# Shaping a nanobody against a Ruminococcus thioredoxin family protein

A tyrosine sits in a loop of the target, a thioredoxin family protein from Ruminococcus, where it meets aromatic side chains of the starting nanobody. Every structure and every shift in binding described here comes from computation, not experiment.

Target sequence: MQLLFFHGTFCPPCASTQRAAEQYAAETGVPLYTFRCDDVYGGNDMARQNHVRHIPCLILKADDGKELARTACAHTLETLHLALDAAWKGGETQ

Starting nanobody: EVQLLESGGGEVQPGGSLRLSCAASGFTFSGRLMSWYRQAPGKQREWVSTILIGGLTYYAESVKGRFTISRDNAKNTLYLQMSSLRAEDTAVYYCATTDLKGGTISLGGPFYWGQGTLVTVKP

Structure prediction before any mutation:
């Protein structure tokens, strides 16, 4: 499992969502990667390649790169569990 | 002490191929994303490609289909296979990685960089 977080400078909800993602990753042990979409280090390109249309965006991927879930809105830790936890069950059974 | 050492650069004709290597030490190689960047004379350093811990790969549009990033965790080595080389690919190529911050792996620094290896594609 790996969690990809796409964020940027002009993104008011990104700070609170990043804090929620960090707590989620610490709880679950899932590696968290963060990508700034408005700098020169490749984050914009990787967002485009993951078809990210809006930030903040979180994408949960299996170890083989299969996308298990995504969510593109502001989150708290609780709402992030609601958005992502079903994908763990779905990924395990499907 | 993170150390990154690039090799495999040289002069090639347009349409040629090169394989760059990056020998890594001083950290758990399999636990980090690894990237290639390049800097052409008089230009800012630009992103080329990234490989994640699980092996997912991403490429700049200018190199997609021509370059292949790979890693060998047993040898602590990152690779960039370059083919169909163009004059625009002339640059110093750098391998790079980041620190972990609070268990988060961030693309965008602080970076550790190698010294670079020069690739020259003759006009």
């Amino acid at each position: 499992m790996q969690l990809l977080f796409f964020h940027g400078t002009f993104c008011p909800p990104c700070a609170s969502t990043q804090r929620a993602a960090e707590q989620y990753a610490a709880e679950t042990g899932v590696p968290l990667y963060t990508f700034r979409c408005d700098d020169v280090y490749g984050g914009n390109d990787m967002a485009r390649q993951n078809h990210v249309r809006h930030i903040p965006c979180l994408i949960l991927k299996a170890d083989d790169g299969k996308e298990l879930a995504r969510t593109a809105c502001a989150h708290t830790l609780e709402t992030l569990h609601l958005a992502l936890d079903a994908a763990w069950k779905g990924g395990e059974t499907q | 002490e993170v150390q990154l050492l690039e090799s495999g650069g040289g002069e090639v004709q347009p349409g040629g191929s090169l394989r760059l290597s990056c020998a890594a030490s001083g950290f758990t190689f399999s636990g980090r994303l690894m990237s290639w960047y390049r800097q052409a004379p008089g230009k800012q350093r630009e992103w080329v490609s990234t490989i994640l811990i699980g092996g997912l790969t991403y490429y700049a549009e200018s190199v997609k289909g021509r370059f292949t990033i790979s890693r060998d965790n047993a040898k602590n080595t990152l690779y960039l296979q370059m083919s169909s080389l163009r004059a625009e690919d002339t640059a110093v190529y750098y391998c790079a990685t980041t620190d972990l911050k609070g268990g988060t792996i961030s693309l965008g620094g602080p970076f550790y960089w190698g010294q670079g290896t020069l690739v020259t594609v003759k006009p």

That tyrosine, target Y41, touches binder Y37 and W47 in the framework and F111 in CDR3, the third binding loop. CDR3 also pairs its backbone with target strand residues L32 and T34, while CDR2 reaches target Q2, Y33, M46 and Q49. Numbering is sequential along each chain, not by an antibody scheme.

Each round makes substitutions in the parent sequence, the best design so far. They carry forward only if predicted affinity rises.

## Round 1: L33A/I105V

What happens when L33A in CDR1 and I105V in CDR3 shorten two hydrophobic side chains?

Prediction: Affinity is expected to stay about the same. Binder A33 only grazes target Y33, but V105 still lies against that ring and keeps the backbone bonds to target L32 and T34. Such bonds need no particular side chain, which may explain the tolerance.

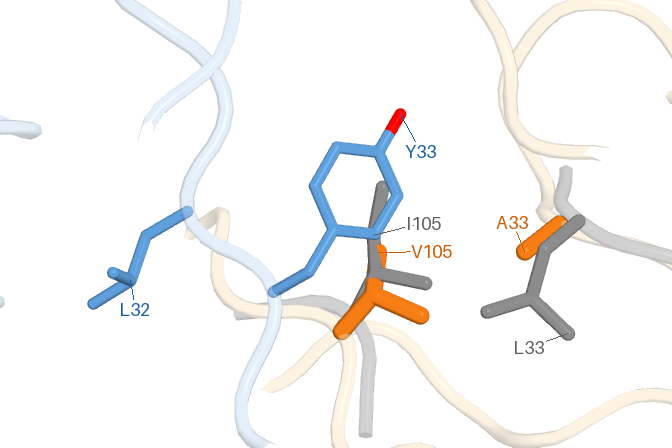
L33A/I105V near target L32 and Y33, with old side chains gray, new ones orange and target residues blue. Each close-up shows one of several predicted models, with close polar atoms joined by dashes; some don't hold up in repeat predictions, and the text doesn't count them.

## Round 2: L56P/F111V

How does the design respond to L56P in CDR2 with F111V in CDR3?

Prediction: Computed affinity hardly moves. Binder P56 keeps target G65 but leaves Q2, and V111 loses target Y41. The nanobody shifts and finds new contacts, including a bond from its G31 backbone to target Y33, which may offset the losses.

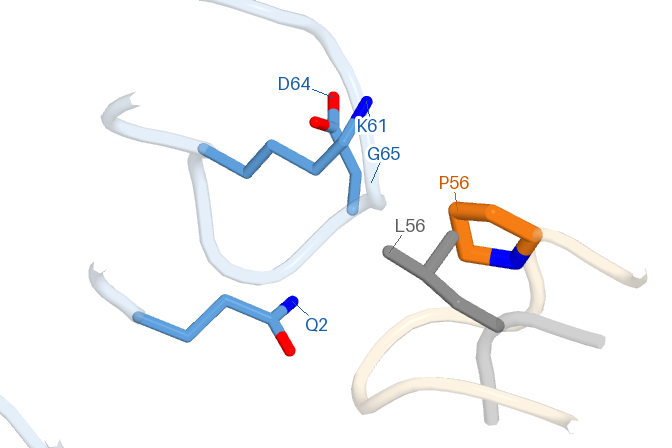
L56P beside target Q2, K61, D64 and G65.

## Round 3: G103N

What does G103N do by placing an amide side chain in CDR3?

Prediction: Modelled affinity is essentially unchanged. The glycine has no lasting contact, whereas the asparagine forms a backbone bond with target L32. An added hydrogen bond need not bring a net gain, since its partners must give up bonds to water.

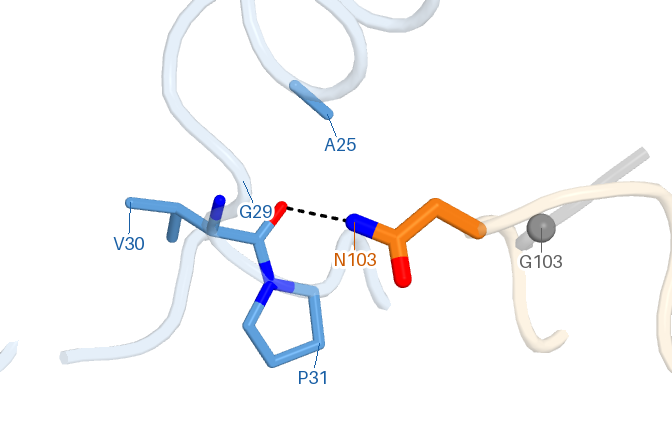
G103N near target A25, G29, V30 and P31.

## Round 4: L107H

What follows when L107H swaps a CDR3 leucine for a polar ring?

Prediction: Predicted affinity is higher, and L107H enters the parent sequence. Like leucine, histidine touches target F35 and M46 and bonds to the T34 backbone. It loses target G42 but adds hydrogen bonds to the backbones of target R36 and Y41. A ring that can both pack and bond seems suited to this hydrophobic patch edged with polar backbone.

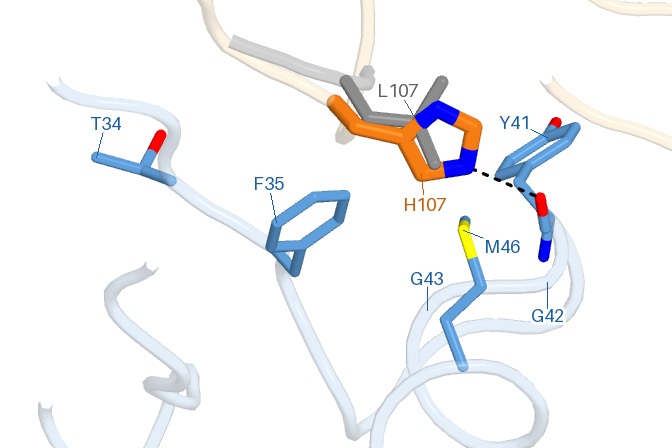
L107H among target T34, F35, Y41 and M46.

## Round 5: I53L/H107L

How does I53L in CDR2 fare alongside H107L in CDR3?

Prediction: The pair has lower predicted affinity. Binder L53 keeps its backbone bond to target Y33 and gains contact with that ring and target P31. Binder L107 loses the bonds to target R36 and Y41. Because this reverses round 4, position 107 is the likelier cause.

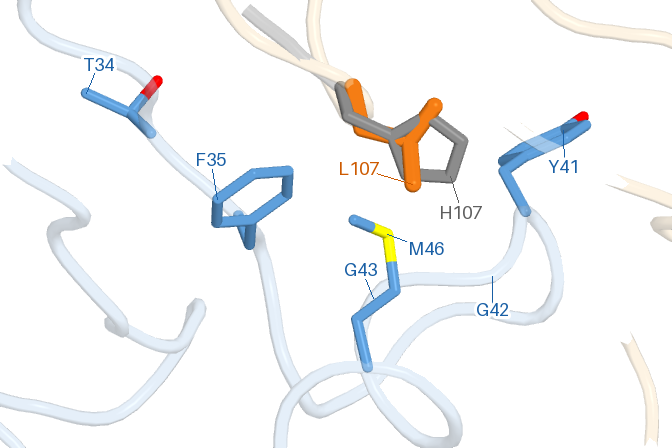
H107L among target T34, F35, Y41 and M46.

## Round 6: Y58L

What is the effect of Y58L, an aromatic-to-aliphatic substitution in CDR2?

Prediction: Computed affinity is much lower. The tyrosine rests against target helix residues M46, Q49 and N50 and hydrogen-bonds to N50. Leucine touches target F35 and M46 but leaves Q49 and N50. The ring's reach and its hydroxyl probably both help span this partly polar surface.

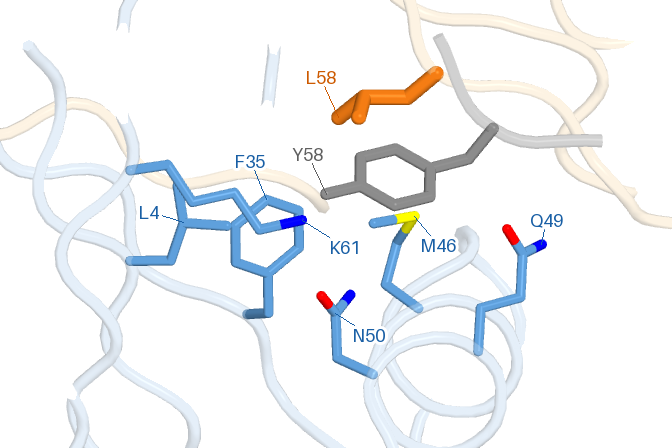
Y58L near target F35, M46, Q49 and N50.

## Round 7: Y59N

What does Y59N do at the neighboring CDR2 tyrosine?

Prediction: Little changes in predicted affinity. Both residues bond to target Q49 through the binder's backbone, so the side chain appears to contribute little at the interface.

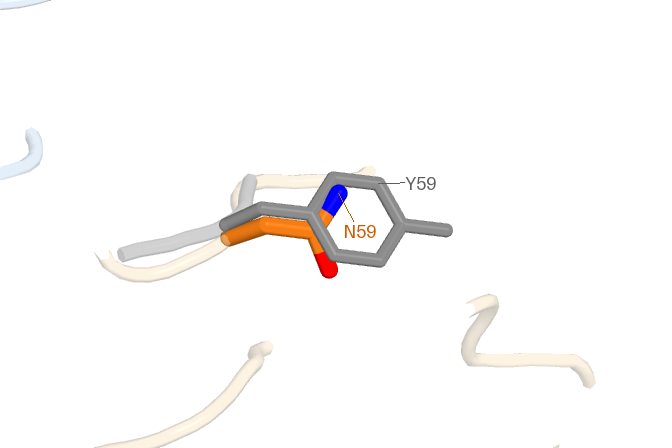
Y59N, with no target residue near enough to draw.

## Round 8: T98G/H107G

How do two CDR3 glycines, T98G/H107G, affect the design?

Prediction: Modelled affinity is lower. Binder position 98 has no stable target contact in either form. G107 keeps its backbone bond to target T34 but gives up target F35, M46, R36 and Y41. The missing ring is a plausible cause, though added flexibility from either glycine could contribute.

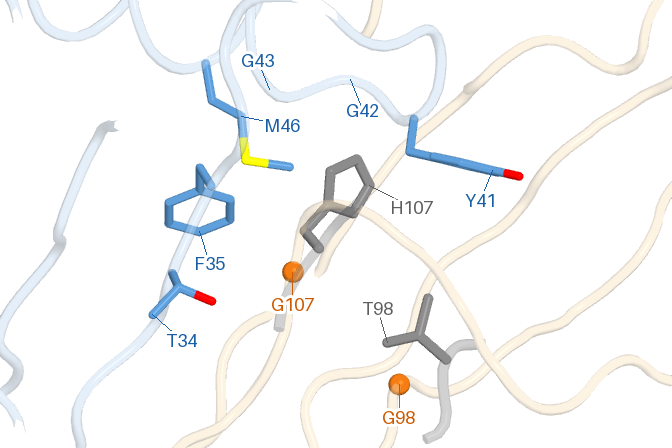
T98G/H107G with target T34, F35, Y41 and M46.

## Round 9: L33R/Y58R

What happens when L33R/Y58R brings positive charge to CDR1 and CDR2?

Prediction: Expected affinity is much lower. In the parent sequence, L33 has no persistent contact and Y58 lies against target M46, Q49 and N50. The variant cannot be placed reliably on the target, so its contacts offer no explanation and neither arginine can be singled out.

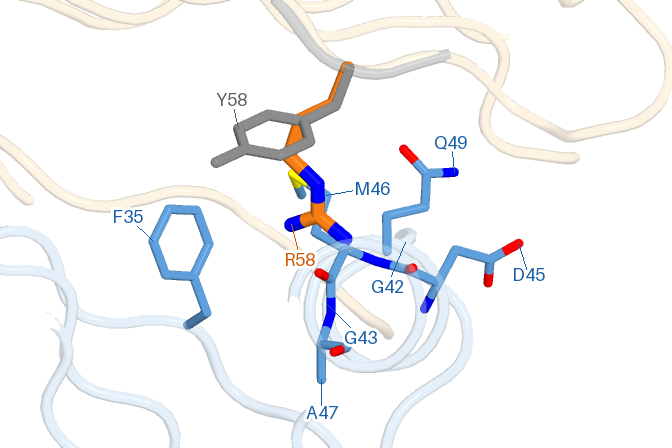
Y58R overlaid on the parent sequence's pose, near target F35, D45, M46 and Q49.

## Round 10: T50V/L56I

What comes of T50V/L56I, which preserves side-chain size at two CDR2 positions?

Prediction: The result is much lower predicted affinity. Binder V50 still touches target M46, and I56 adds target Q2 and K61 to its G65 contact. Binder H107, however, loses target M46 and R36. Removing the threonine hydroxyl or moving the branch at 56 may disturb nearby packing, but the effects cannot be separated.

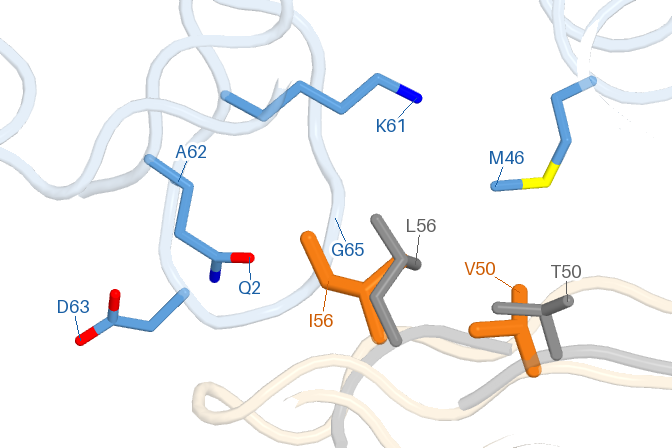
T50V/L56I with target Q2, M46, K61 and G65.

## Round 11: L52T

How does the smaller, polar side chain of L52T fare in CDR2?

Prediction: Computed affinity comes out lower. Threonine keeps contact with target Y33 and gains a hydrogen bond to target Q2, while binder F111 loses target Y41. The new bond apparently does not make up for leucine's hydrophobic bulk.

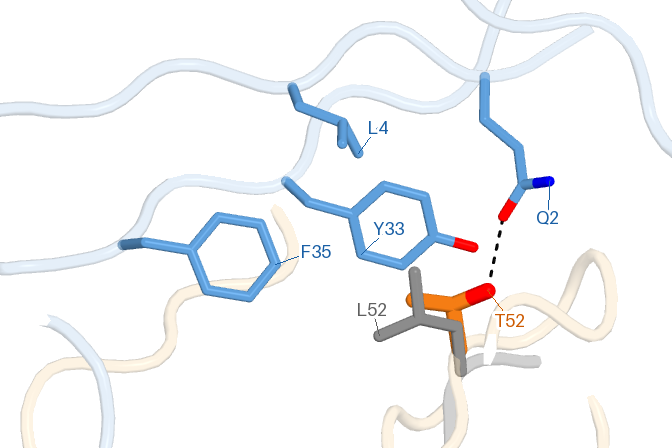
L52T beside target Q2, L4, Y33 and F35.

## Round 12: I53L/S106D

What results from pairing I53L in CDR2 with the acidic S106D in CDR3?

Prediction: Predicted affinity holds about level. Binder L53 retains the backbone bond to target Y33, and D106 bonds to target T34 as serine does. Binder H107 loses its backbone bond to target R36, suggesting that this bond is dispensable.

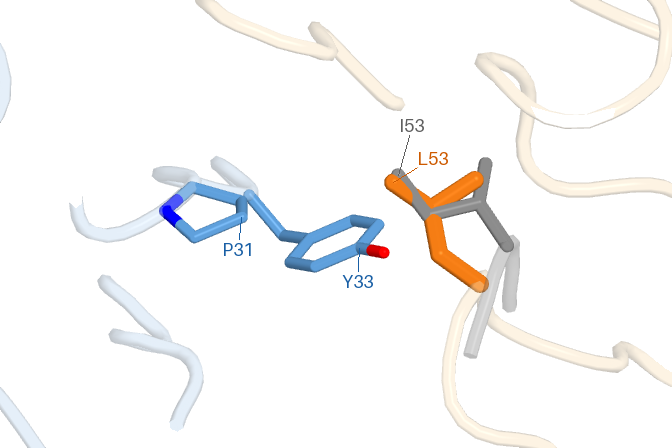
I53L beside target P31 and Y33.

## Round 13: R32Y/L52F

What do the aromatic substitutions R32Y in CDR1 and L52F in CDR2 do together?

Prediction: They give lower modelled affinity. Binder position 32 has no lasting target contact before or after. F52 extends from target Y33 to Q2, L4 and F35, yet binder I53 and S106 lose their bonds to target Y33 and T34, respectively. Those losses may outweigh the wider packing, and either substitution could be responsible.

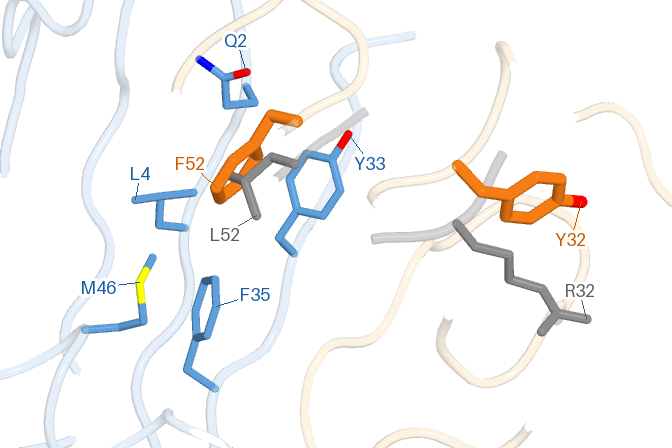
R32Y/L52F with target Q2, L4, Y33 and F35.

## Round 14: L52A

What happens when L52A leaves a methyl group at this CDR2 position?

Prediction: Affinity is computed to be much lower. Alanine loses target Y33 and only brushes target Q2. The nanobody shifts, and its F111 leaves target Y41. Together with L52T, this suggests that position 52 needs bulk to seat the loop against the target's strands.

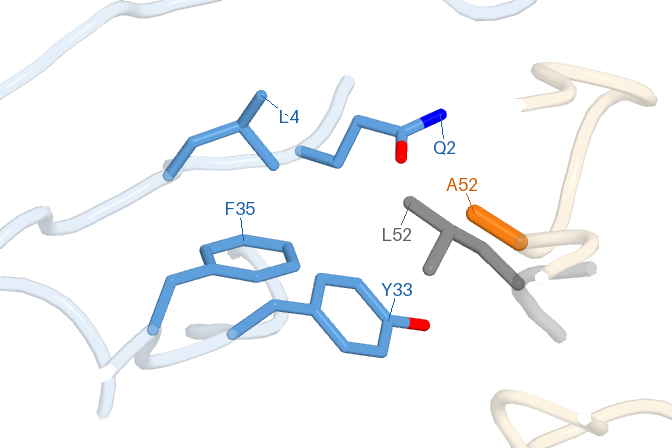
L52A near target Q2, L4, Y33 and F35.

## Round 15: F111P

How does CDR3 respond to the proline of F111P?

Prediction: This variant has lower predicted affinity. Contact with target Y41 disappears, the pose moves, and binder T104 and S106 lose contacts with the target strand. F111V also gives up target Y41, within a neutral pair, so proline's backbone constraint may be part of the cost.

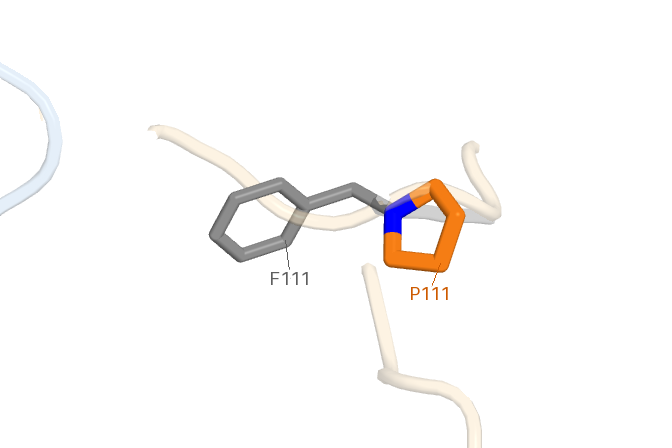
F111P, with the earlier binder overlaid on the new pose and no target residue close enough to draw.

## Round 16: T50E

What is the effect of introducing a carboxylate into CDR2 with T50E?

Prediction: Modelled affinity is much lower. Glutamate still touches target M46, but binder Y58 loses its packing and hydrogen bond with target N50. A longer, charged side chain probably fits poorly beside the methionine and unsettles the tyrosine.

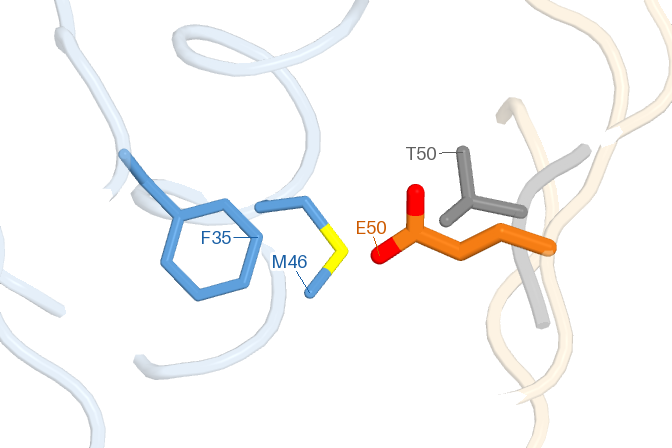
T50E beside target F35 and M46.

## Round 17: G108N

What does G108N change by replacing a CDR3 glycine with asparagine?

Prediction: Expected affinity remains about the same. Glycine only skims target R36 and D39, whereas asparagine lies against R36 and bonds to its backbone. Binder S106 and H107 lose their bonds to target T34 and R36, respectively, so gains and losses may cancel.

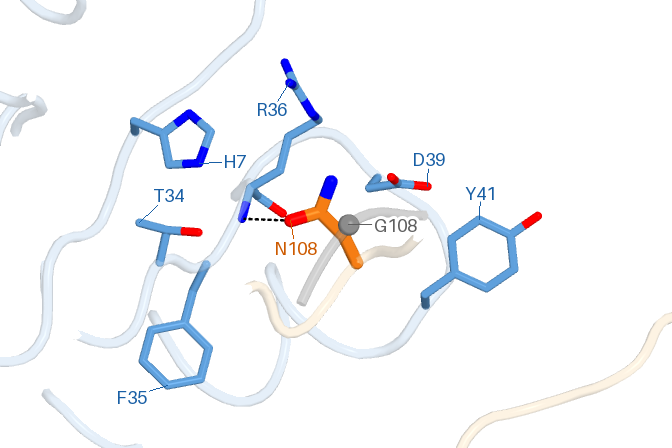
G108N near target T34, R36, D39 and Y41.

## Round 18: G54S/H107F

How does G54S in CDR2 combine with H107F in CDR3?

Prediction: Computed affinity is higher, and both substitutions join the parent sequence. Where glycine grazes target Y33, serine bonds to target Q2 and touches D63. Binder F107 lacks histidine's bonds to target R36 and Y41, but keeps the T34 backbone bond and covers target F35, G42, G43 and M46. The gain could come from broader packing, the serine's bond or both.

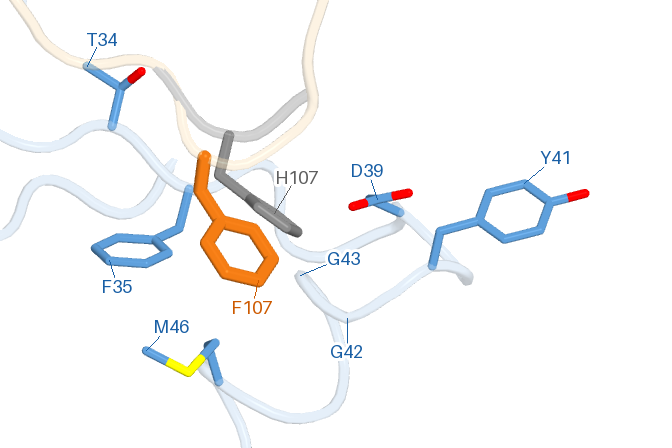
H107F among target F35, Y41, G42, G43 and M46.

## Round 19: L52F/G103N

What do L52F in CDR2 and G103N in CDR3 do in this parent sequence?

Prediction: Together they give higher predicted affinity, and both are kept. Binder F52 adds target L4 to its contacts with Q2 and Y33. Unlike glycine, N103 bonds to the backbones of target A25, G29, V30 and L32 and touches P31.

G103N alone is neutral in round 3, where it bonds only to target L32. L52F belongs to an unfavorable pair in round 13, where binder I53 loses a bond that survives here. The surrounding sequence seems to matter, and neither substitution can take sole credit.

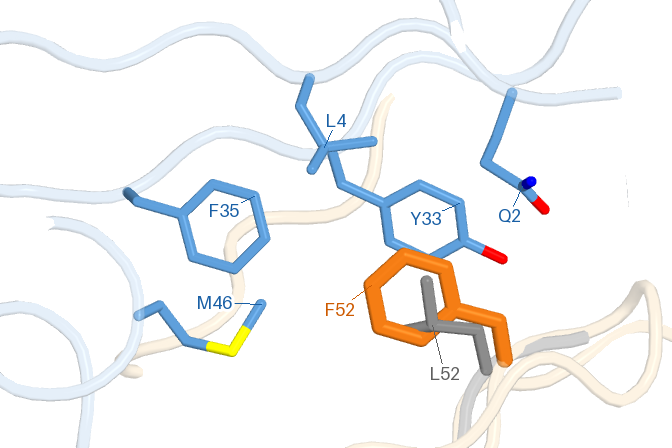
L52F beside target Q2, L4, Y33 and F35.

## The design with L52F/G54S/G103N/L107F

Round 19 yields the best design overall, with a confidently modelled interface and much higher predicted affinity than the start.

Final nanobody: EVQLLESGGGEVQPGGSLRLSCAASGFTFSGRLMSWYRQAPGKQREWVSTIFISGLTYYAESVKGRFTISRDNAKNTLYLQMSSLRAEDTAVYYCATTDLKGNTISFGGPFYWGQGTLVTVKP

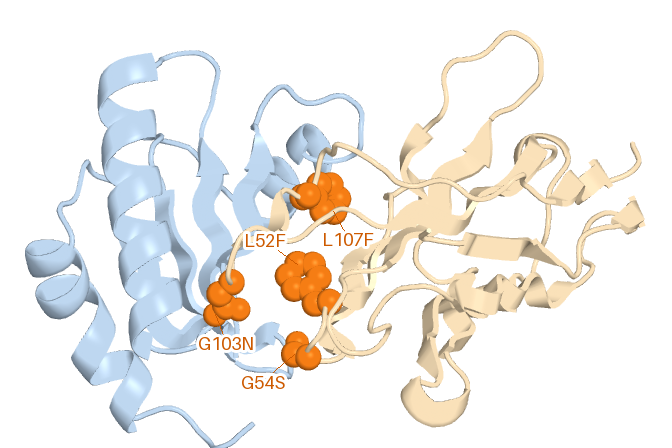
The whole final complex, with the target pale blue, the binder pale orange and the side chains of L52F/G54S/G103N/L107F as orange spheres.

## What this target wants from a binder

The predictions favor a CDR3 whose backbone pairs with target L32 and T34, with a ring at binder position 107 over target F35 and M46. Histidine improves on leucine there, and phenylalanine with G54S does better still. In the final setting, binder N103 offers an amide to target backbone around A25, G29 and V30.

In CDR2, they favor a large hydrophobic residue at 52 against target Y33, a small hydrogen-bonding residue at 54 near target Q2, and tyrosine at 58 across target M46 and N50. Binder Y37, W47 and F111 surround target Y41, although substitutions at the first two are untested.

The predictions argue against shrinking binder position 52, replacing Y58, or placing glutamate at 50 or proline at 111. The pairs T50V/L56I, T98G/H107G and R32Y/L52F are also disfavored. Substitutions that preserve an existing hydrogen bond at binder positions 59, 105 and 106 appear tolerated, but bring no predicted gain in the variants tried.